Mutations in an antibody Fv directed at ribosomal protein eL22

The site posed a problem of mixed chemistry: a binder had to cover exposed aliphatic and aromatic side chains while accommodating the acids, bases and backbone polar groups beside them. The target was large ribosomal subunit protein eL22 from Alveolata, and the binder was an antibody Fv. All structures and binding effects described here were predicted, and none was determined by experiment.

Target sequence: MAKAHMRAAGSGRGAGGKKGAAAKPVKVKFTVDCQKPVDDNIIEAKGLERFLQTHIKVDGKCNNLGDRVQVSREKAKVFVTAELPFSKRYIKYLTKKYLKKQMLRDFMRVVSSRDTVYELRYFQMPQEDETAA

Starting design: VH: QVQLVQSGAEVKKPGASVKVSCKGSGYTFTITRFHWVRQAPGQRLEWIGEIFQRNRETKYNQKFKGRVTLTVDISASTAYMELSSLRSEDTAVYYCARQWIDFSTQEPKYIWGQGTLVTVSS VL: DVVMTQSPLSLPVTPGEPASISCRSSQSFDNGDGSNALNWYLQKPGQSPQLLIYGVSNRASGVPDRFSGSGSGTDFTLKISRVEAEDVGVYYCMQNLQVPYTFGQGTKVEIK

In silico complex, binder last:
Amino acid sequence: MAKAHMRAAGSGRGAGGKKGAAAKPVKVKFTVDCQKPVDDNIIEAKGLERFLQTHIKVDGKCNNLGDRVQVSREKAKVFVTAELPFSKRYIKYLTKKYLKKQMLRDFMRVVSSRDTVYELRYFQMPQEDETAA
Amino acid sequence: QVQLVQSGAEVKKPGASVKVSCKGSGYTFTITRFHWVRQAPGQRLEWIGEIFQRNRETKYNQKFKGRVTLTVDISASTAYMELSSLRSEDTAVYYCARQWIDFSTQEPKYIWGQGTLVTVSS
Amino acid sequence: DVVMTQSPLSLPVTPGEPASISCRSSQSFDNGDGSNALNWYLQKPGQSPQLLIYGVSNRASGVPDRFSGSGSGTDFTLKISRVEAEDVGVYYCMQNLQVPYTFGQGTKVEIK
């Protein structure tokens, strides 16, 4: 019965509002591939896993994943398996928030590499040209 | 290439402290960590700890936790390792190493200081 | 602590011949955080260590093609396809799988 103010992870709209409950829930497995920064000892994948477990909101509440969202990890890949509707962009948002918490946001991007996959990559912010002097 | 220059050799008595400096030249905005590693005579390399320059976050080998403090002075381009309550088995060459990320190649890079001999004897 | 075991500990070689150094980890890289942070360093006589290989198989900048790394799980190998006089020194593997990071015993490569 959670309604208009519920925020499913990153979803901006419901499934169109037609027929009630589907016969069975559809789940999608999203991936955040952390292999590169994990190999470089920049982050620990279990840190991101725990962050997603505690920060993904279901029915507007953190720590309320239930059966609808599962966060897991295999090696350096963190998975979010969720009932639709659930937005890939919500995972990107939370992953960026984690990077900011780790003081890495200035150096890393969360890049879409496939339909359900993000990858962490390094980047350098463009330097401003020092022409004023 | 950044060059690391460590402070000179030290002779200390048991129970004293030593502070080794590690000065870099050149500056590049990037992910930077300093590692400290020691090598006792005839022994393998032993990792002491690391410090992340941006947020001063440290990780220590528990063998040394309580006796070692890692710090950085960004304005002086210098990292420091202080080891207290020295014992004779702390006699070693102490190395610093700067780890950074070369964003153009996506590669981790390391350079090492020349080493600092710390001798602990009565 | 993760124990890294190298073999051989001494490796006399003739210039131009291949050399192979083994490194075994007490914990599998497959069971941990999925890190491939297994590095190889060379410490030439009288010098500080220098990075040769990072992430199991990636040559560091400036490292000649004759050096290669391979392996997975608990077993890792550094190969030198043709040893040159400048390659003498002590080779170390290092795991960055978990704190404390640990080195192998070292393999002394020398010209016989």

Residues were numbered sequentially along each chain, without an antibody numbering scheme. Each trial was compared with the working design, the best obtained up to that point.

Trial 1. Heavy Ile31 to Leu with light Gly34 to Ala scored above the starting design. In CDR-H1, the leucine kept the isoleucine's hydrophobic contacts with target Ile42, Phe107 and Tyr122, though not with Leu104. In CDR-L1, the glycine's backbone hydrogen bond to target Gln35 gave way to glancing contacts. The pose also shifted, so the gain could not be assigned to either mutation. Both were carried forward.

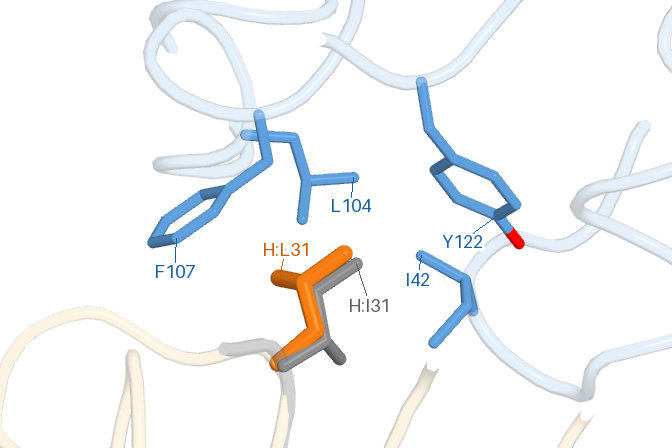
Heavy Ile31 to Leu, with the old side chain in gray, the new one in orange, and target Ile42, Leu104, Phe107 and Tyr122 in blue. Throughout, dashed lines are the polar contacts of just the one model drawn; the description keeps to bonds found in a majority of the models.

Trial 2. Light Gly32 to Asp with light Asp33 to Gln was predicted to be deleterious. The original CDR-L1 residues had made backbone hydrogen bonds to target Lys75 and Gln35 and a salt bridge with Arg73. In a shifted pose, their replacements only grazed target Lys46, Arg73 and Lys75. Moving the carboxylate by one position apparently failed to preserve its pairing with this basic patch.

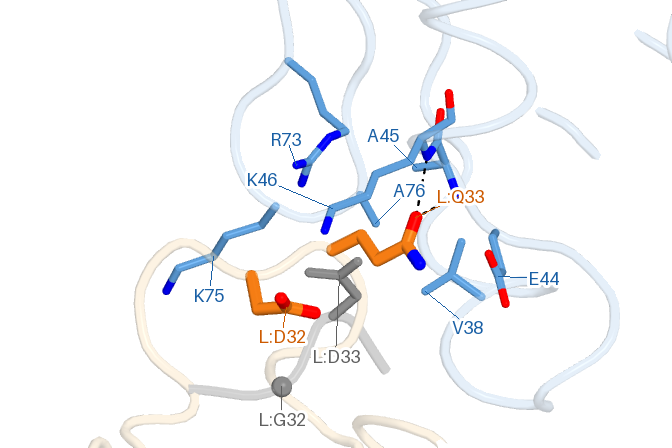
Light Gly32 to Asp and Asp33 to Gln, near target Lys46, Arg73 and Lys75.

Trial 3. Heavy Thr30 to Ser with light Asn31 to Asp scored far below the working design. The original residues had only brushed target Phe107 and Lys75, respectively, yet the variant could not be placed reliably on the target. Such slight contacts did not explain the loss.

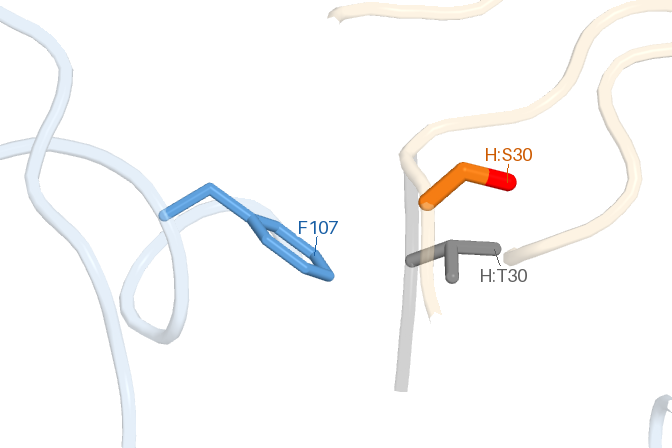
Heavy Thr30 to Ser, beside target Phe107.

Trial 4. Combining heavy Phe29 to Leu with light Asn31 to Asp was predicted to be neutral, and the working design was retained. The CDR-H1 phenylalanine had rested against target Asp106, Phe107 and Met125, whereas the smaller leucine scarcely reached Phe107. Light residue 31 stayed at the edge of target Lys75. Tolerance of the aspartate here cast suspicion on the serine in trial 3.

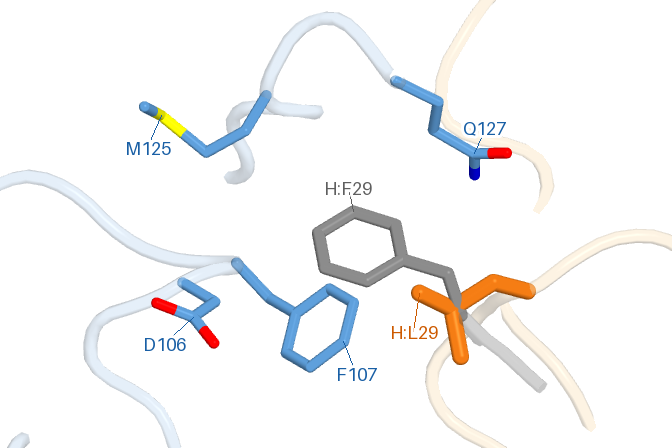
Heavy Phe29 to Leu, with target Asp106, Phe107 and Met125.

Trial 5. Heavy Thr30 to Ser, now with heavy Arg33 to Gln, was predicted to be strongly deleterious. The CDR-H1 arginine had lain against target Asn41 and hydrogen bonded to its backbone, and the variant had no dependable pose. A shorter, neutral glutamine might not reproduce that contact, but the serine shared with trial 3 was also a plausible cause.

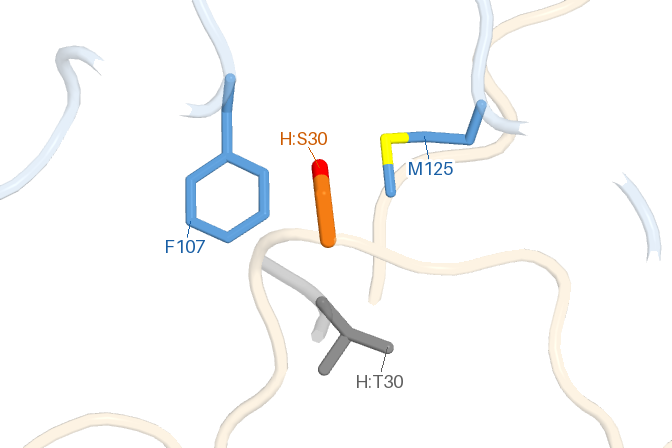
Heavy Thr30 to Ser, with target Phe107 and Met125.

Trial 6. A variant carrying heavy Phe29 to Arg and heavy Phe52 to Pro scored far below the working design. It lost the ring next to target Phe107 and Met125 as well as the CDR-H2 ring on target Leu104, and its placement was uncertain. Either a charge on this hydrophobic surface or proline's constraint on the backbone could have contributed.

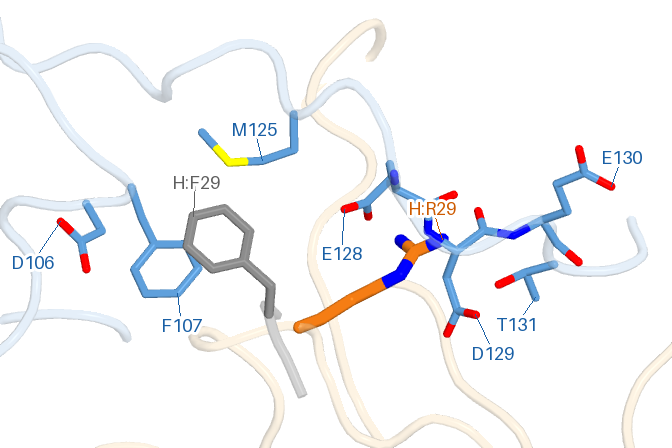
Heavy Phe29 to Arg, superimposed on the earlier design's pose, near target Asp106, Phe107 and Met125.

Trial 7. Heavy Phe52 to Ile with light Ser61 to Tyr was predicted to be strongly deleterious. No convincing complex emerged. The CDR-L2 serine had made no consistent target contact, so a poor fit of the branched isoleucine against target Leu104 was the simpler explanation, although an indirect effect of the tyrosine remained possible.

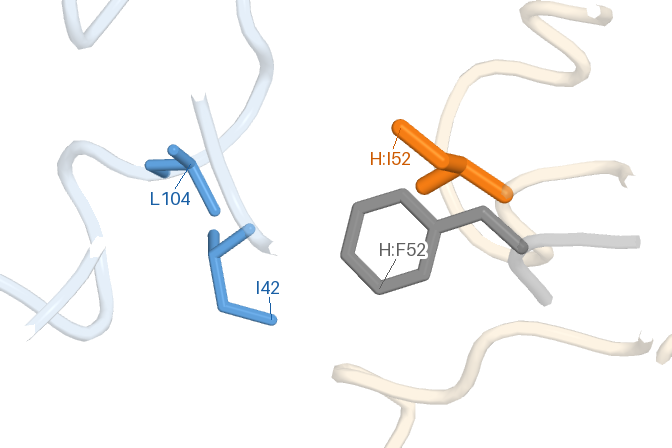
Heavy Phe52 to Ile, beside target Ile42 and Leu104.

Trial 8. With heavy Arg33 to Gln and light Tyr101 to Leu, the Fv scored far below the working design. Both original residues had met target Asn41, the arginine closely and the CDR-L3 tyrosine marginally. As in trial 5, the glutamine variant lacked a reliable pose, which suggested that this contact mattered, though neither trial isolated it.

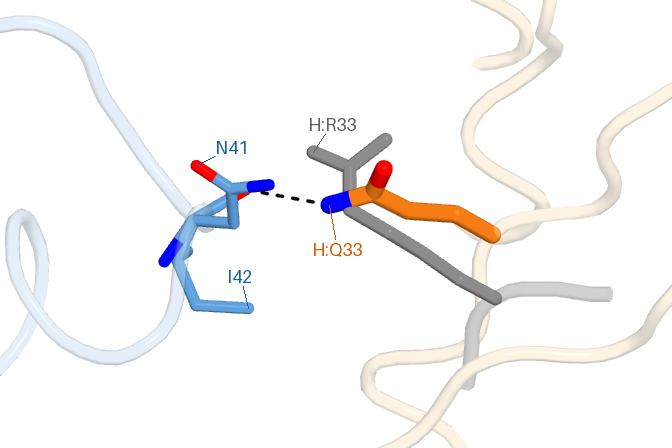
Heavy Arg33 to Gln, with target Asn41 and Ile42.

Trial 9. Light Asp33 to Thr with light Ser35 to Gly scored below the working design. The neutral threonine gave up the salt bridge to target Arg73 and the backbone hydrogen bond to Gln35, while the glycine lost the serine's hydrogen bonds to target Asp39. New backbone bonds from light Gly32 to target Arg73 and Lys75 apparently did not compensate.

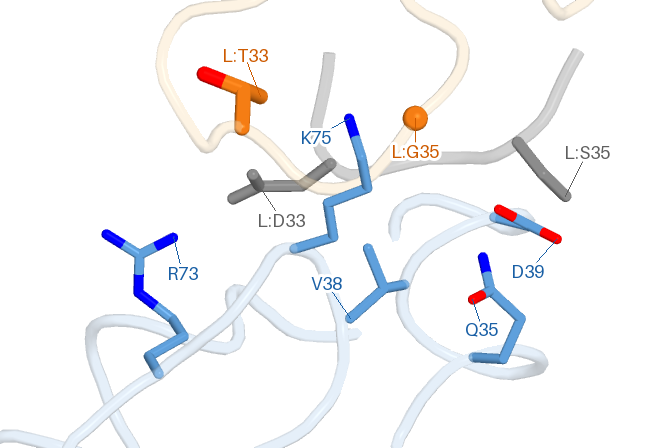
Light Asp33 to Thr and Ser35 to Gly, among target Gln35, Asp39, Arg73 and Lys75.

Trial 10. Heavy Tyr27 to Pro with light Asp33 to Leu was predicted to be beneficial, and both entered the working design. The CDR-H1 tyrosine had hydrogen bonded to target Asp129, whereas the proline lay against Gln127. The leucine forfeited the salt bridge to target Arg73. Elsewhere, heavy Leu31 exchanged target Tyr122 for Leu104, and heavy Pro108 met target Asp40. Changes around CDR-H1 may have outweighed the lost charge pair.

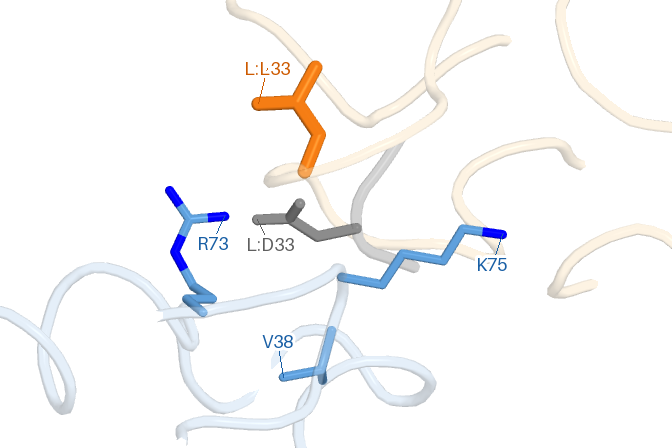
Light Asp33 to Leu, near target Val38, Arg73 and Lys75.

Trial 11. Light Leu33 to Asp with light Asn96 to Thr scored above the working design, and both were kept. The restored aspartate recovered its interactions with target Gln35, Arg73 and Lys75, and neighbouring CDR-L1 residues regained backbone hydrogen bonds to target Lys75 and Asp39. In CDR-L3, the threonine lost the asparagine's faint contact with target Asn41. Charge complementarity offered a reasonable explanation, but the threonine's share was unknown.

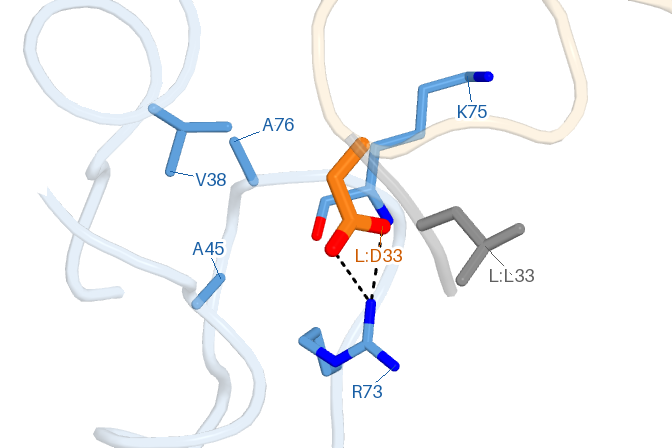
Light Leu33 to Asp, with target Arg73, Lys75 and Ala76.

Trial 12. In CDR-H3, heavy Asp102 to Gly with heavy Phe103 to Met was predicted to be strongly deleterious. The phenylalanine had covered target Phe107, Tyr122 and Met125, while the aspartate had no persistent partner on the target. The variant yielded no trustworthy pose, perhaps because methionine lacked the flat aromatic face or because glycine loosened the loop.

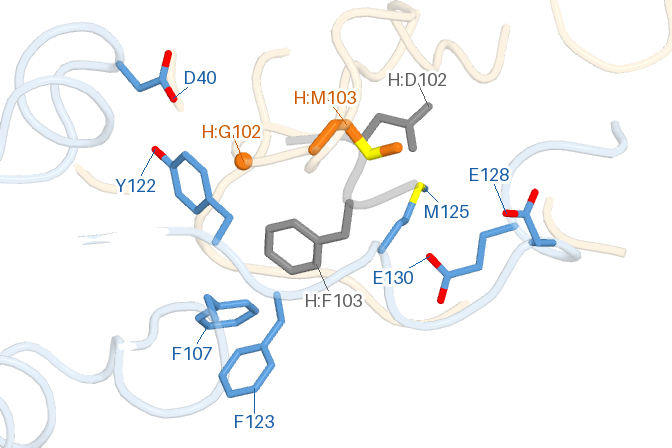
Heavy Asp102 to Gly and Phe103 to Met, near target Phe107, Tyr122 and Met125.

Trial 13. Heavy Pro27 to Tyr with light Ala37 to Gly scored far below the working design. Neither position held a stable target contact in either design. However, heavy Phe29 left target Phe107 and Met125, and heavy Leu31 moved from target Leu104 back to Tyr122. Together with trial 10, this suggested that proline helped position CDR-H1, although the glycine could also have been responsible.

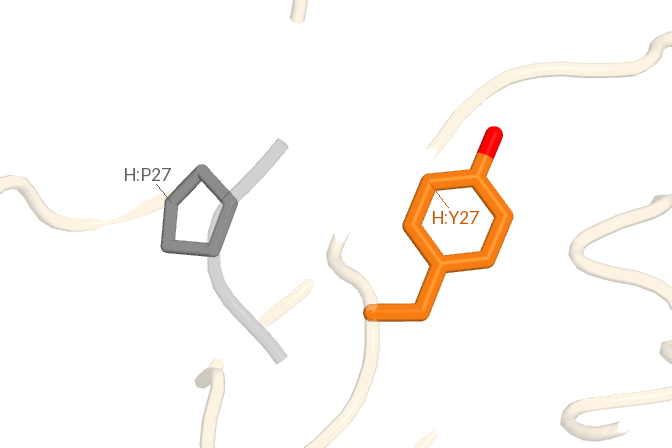
Heavy Pro27 to Tyr, with the old binder superimposed on the new pose and no target residue near enough to be drawn.

Trial 14. Pairing heavy Gln106 to Gly with light Asp30 to Thr was predicted to be strongly deleterious. Both positions kept their backbone hydrogen bonds, to target Lys36 and Lys75 respectively. Glycine could not replace the CDR-H3 glutamine's packing against target Tyr122 or its hydrogen bonds to Gln124 and the Phe123 backbone. The pose shifted and heavy Phe29 and Phe52 lost their hydrophobic contacts, consistent with an anchoring role for the glutamine.

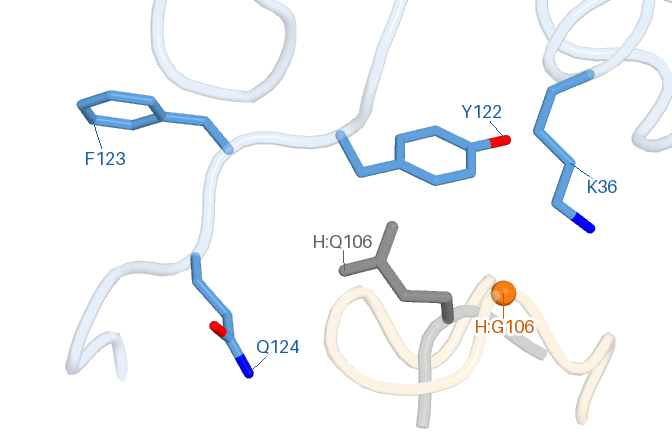
Heavy Gln106 to Gly, with target Lys36, Tyr122, Phe123 and Gln124.

Trial 15. Heavy Pro27 to Trp with heavy Arg33 to His scored below the working design. The tryptophan found no steady partner, and the histidine, also a hydrogen bond donor, preserved the arginine's contacts with target Asn41. The cost may have been indirect: despite some new packing, heavy Leu31, Gln99 and Ile101 lost contacts with target Leu104, Asp40 and Ile42, respectively.

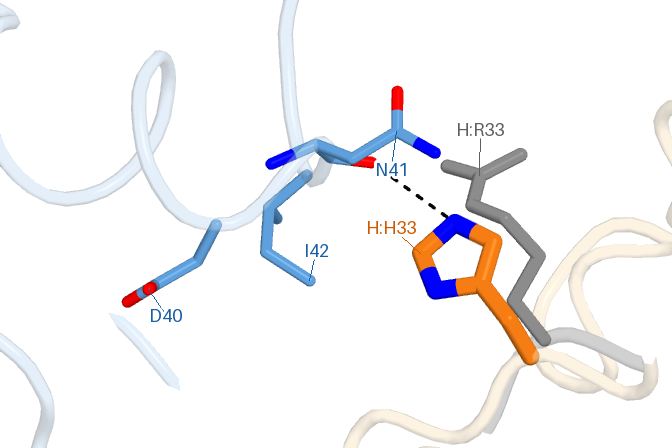
Heavy Arg33 to His, beside target Asp40, Asn41 and Ile42.

Trial 16. Heavy Phe52 to Ala with light Asp33 to Arg was predicted to be deleterious. The alanine no longer reached target Leu104, and the arginine made no lasting contact, plausibly because target Arg73 and Lys75 repelled it. The pose shifted, and heavy Arg54 lost its salt bridge with target Asp106.

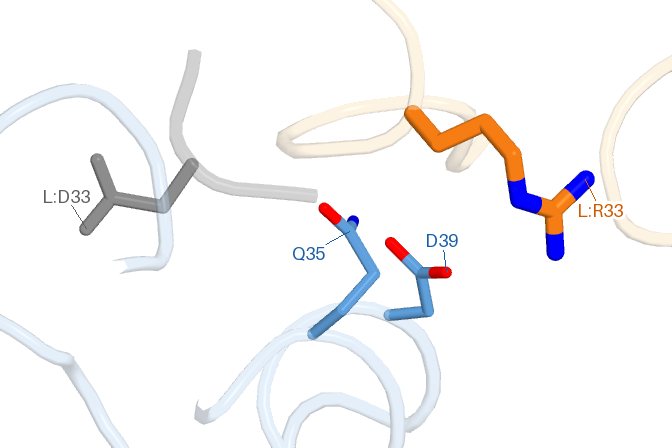
Light Asp33 to Arg, with the old binder superimposed on the new pose, near target Gln35 and Asp39.

The best design was that of trial 11, which differed from the start by heavy Tyr27 to Pro, heavy Ile31 to Leu, light Gly34 to Ala and light Asn96 to Thr. It scored far above the starting design, and its interface was predicted with moderate confidence.

Final design: VH: QVQLVQSGAEVKKPGASVKVSCKGSGPTFTLTRFHWVRQAPGQRLEWIGEIFQRNRETKYNQKFKGRVTLTVDISASTAYMELSSLRSEDTAVYYCARQWIDFSTQEPKYIWGQGTLVTVSS VL: DVVMTQSPLSLPVTPGEPASISCRSSQSFDNGDASNALNWYLQKPGQSPQLLIYGVSNRASGVPDRFSGSGSGTDFTLKISRVEAEDVGVYYCMQTLQVPYTFGQGTKVEIK

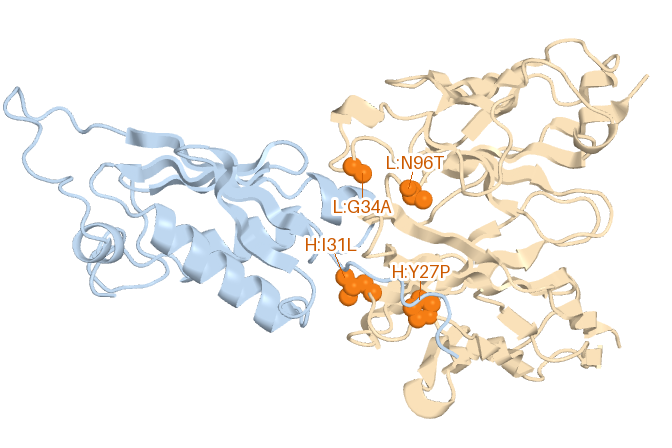
The final complex, with the target in pale blue, the binder in pale orange and the side chains that differ from the start as orange spheres.

Overall, the predictions favored hydrophobic heavy chain residues over target Ile42, Leu104, Phe107, Tyr122 and Met125: aliphatic at positions 31 and 101, and aromatic at 52 and 103, with either phenylalanine or leucine tolerated at 29. Around this patch, the favored design placed a hydrogen bond donor, heavy Arg33, at target Asn41, and an amide, heavy Gln106, at target Phe123 and Gln124. Heavy Arg54 and Lys59 paired with target Asp106 and Glu44. On the light chain, the predictions favored Ser35 at target Asp39 and an acid at position 33 facing target Arg73, although trial 10 indicated that this salt bridge was not essential.

Because mutations came in pairs, these preferences remained inferences. The predictions argued against removing the rings at heavy 52 and 103, truncating heavy Gln106, putting glutamine at heavy 33 or reversing the charge at light 33. They also favored keeping heavy Pro27 and Thr30, which made little direct contact but may have shaped the loop that presented heavy Phe29 and Leu31 to the target.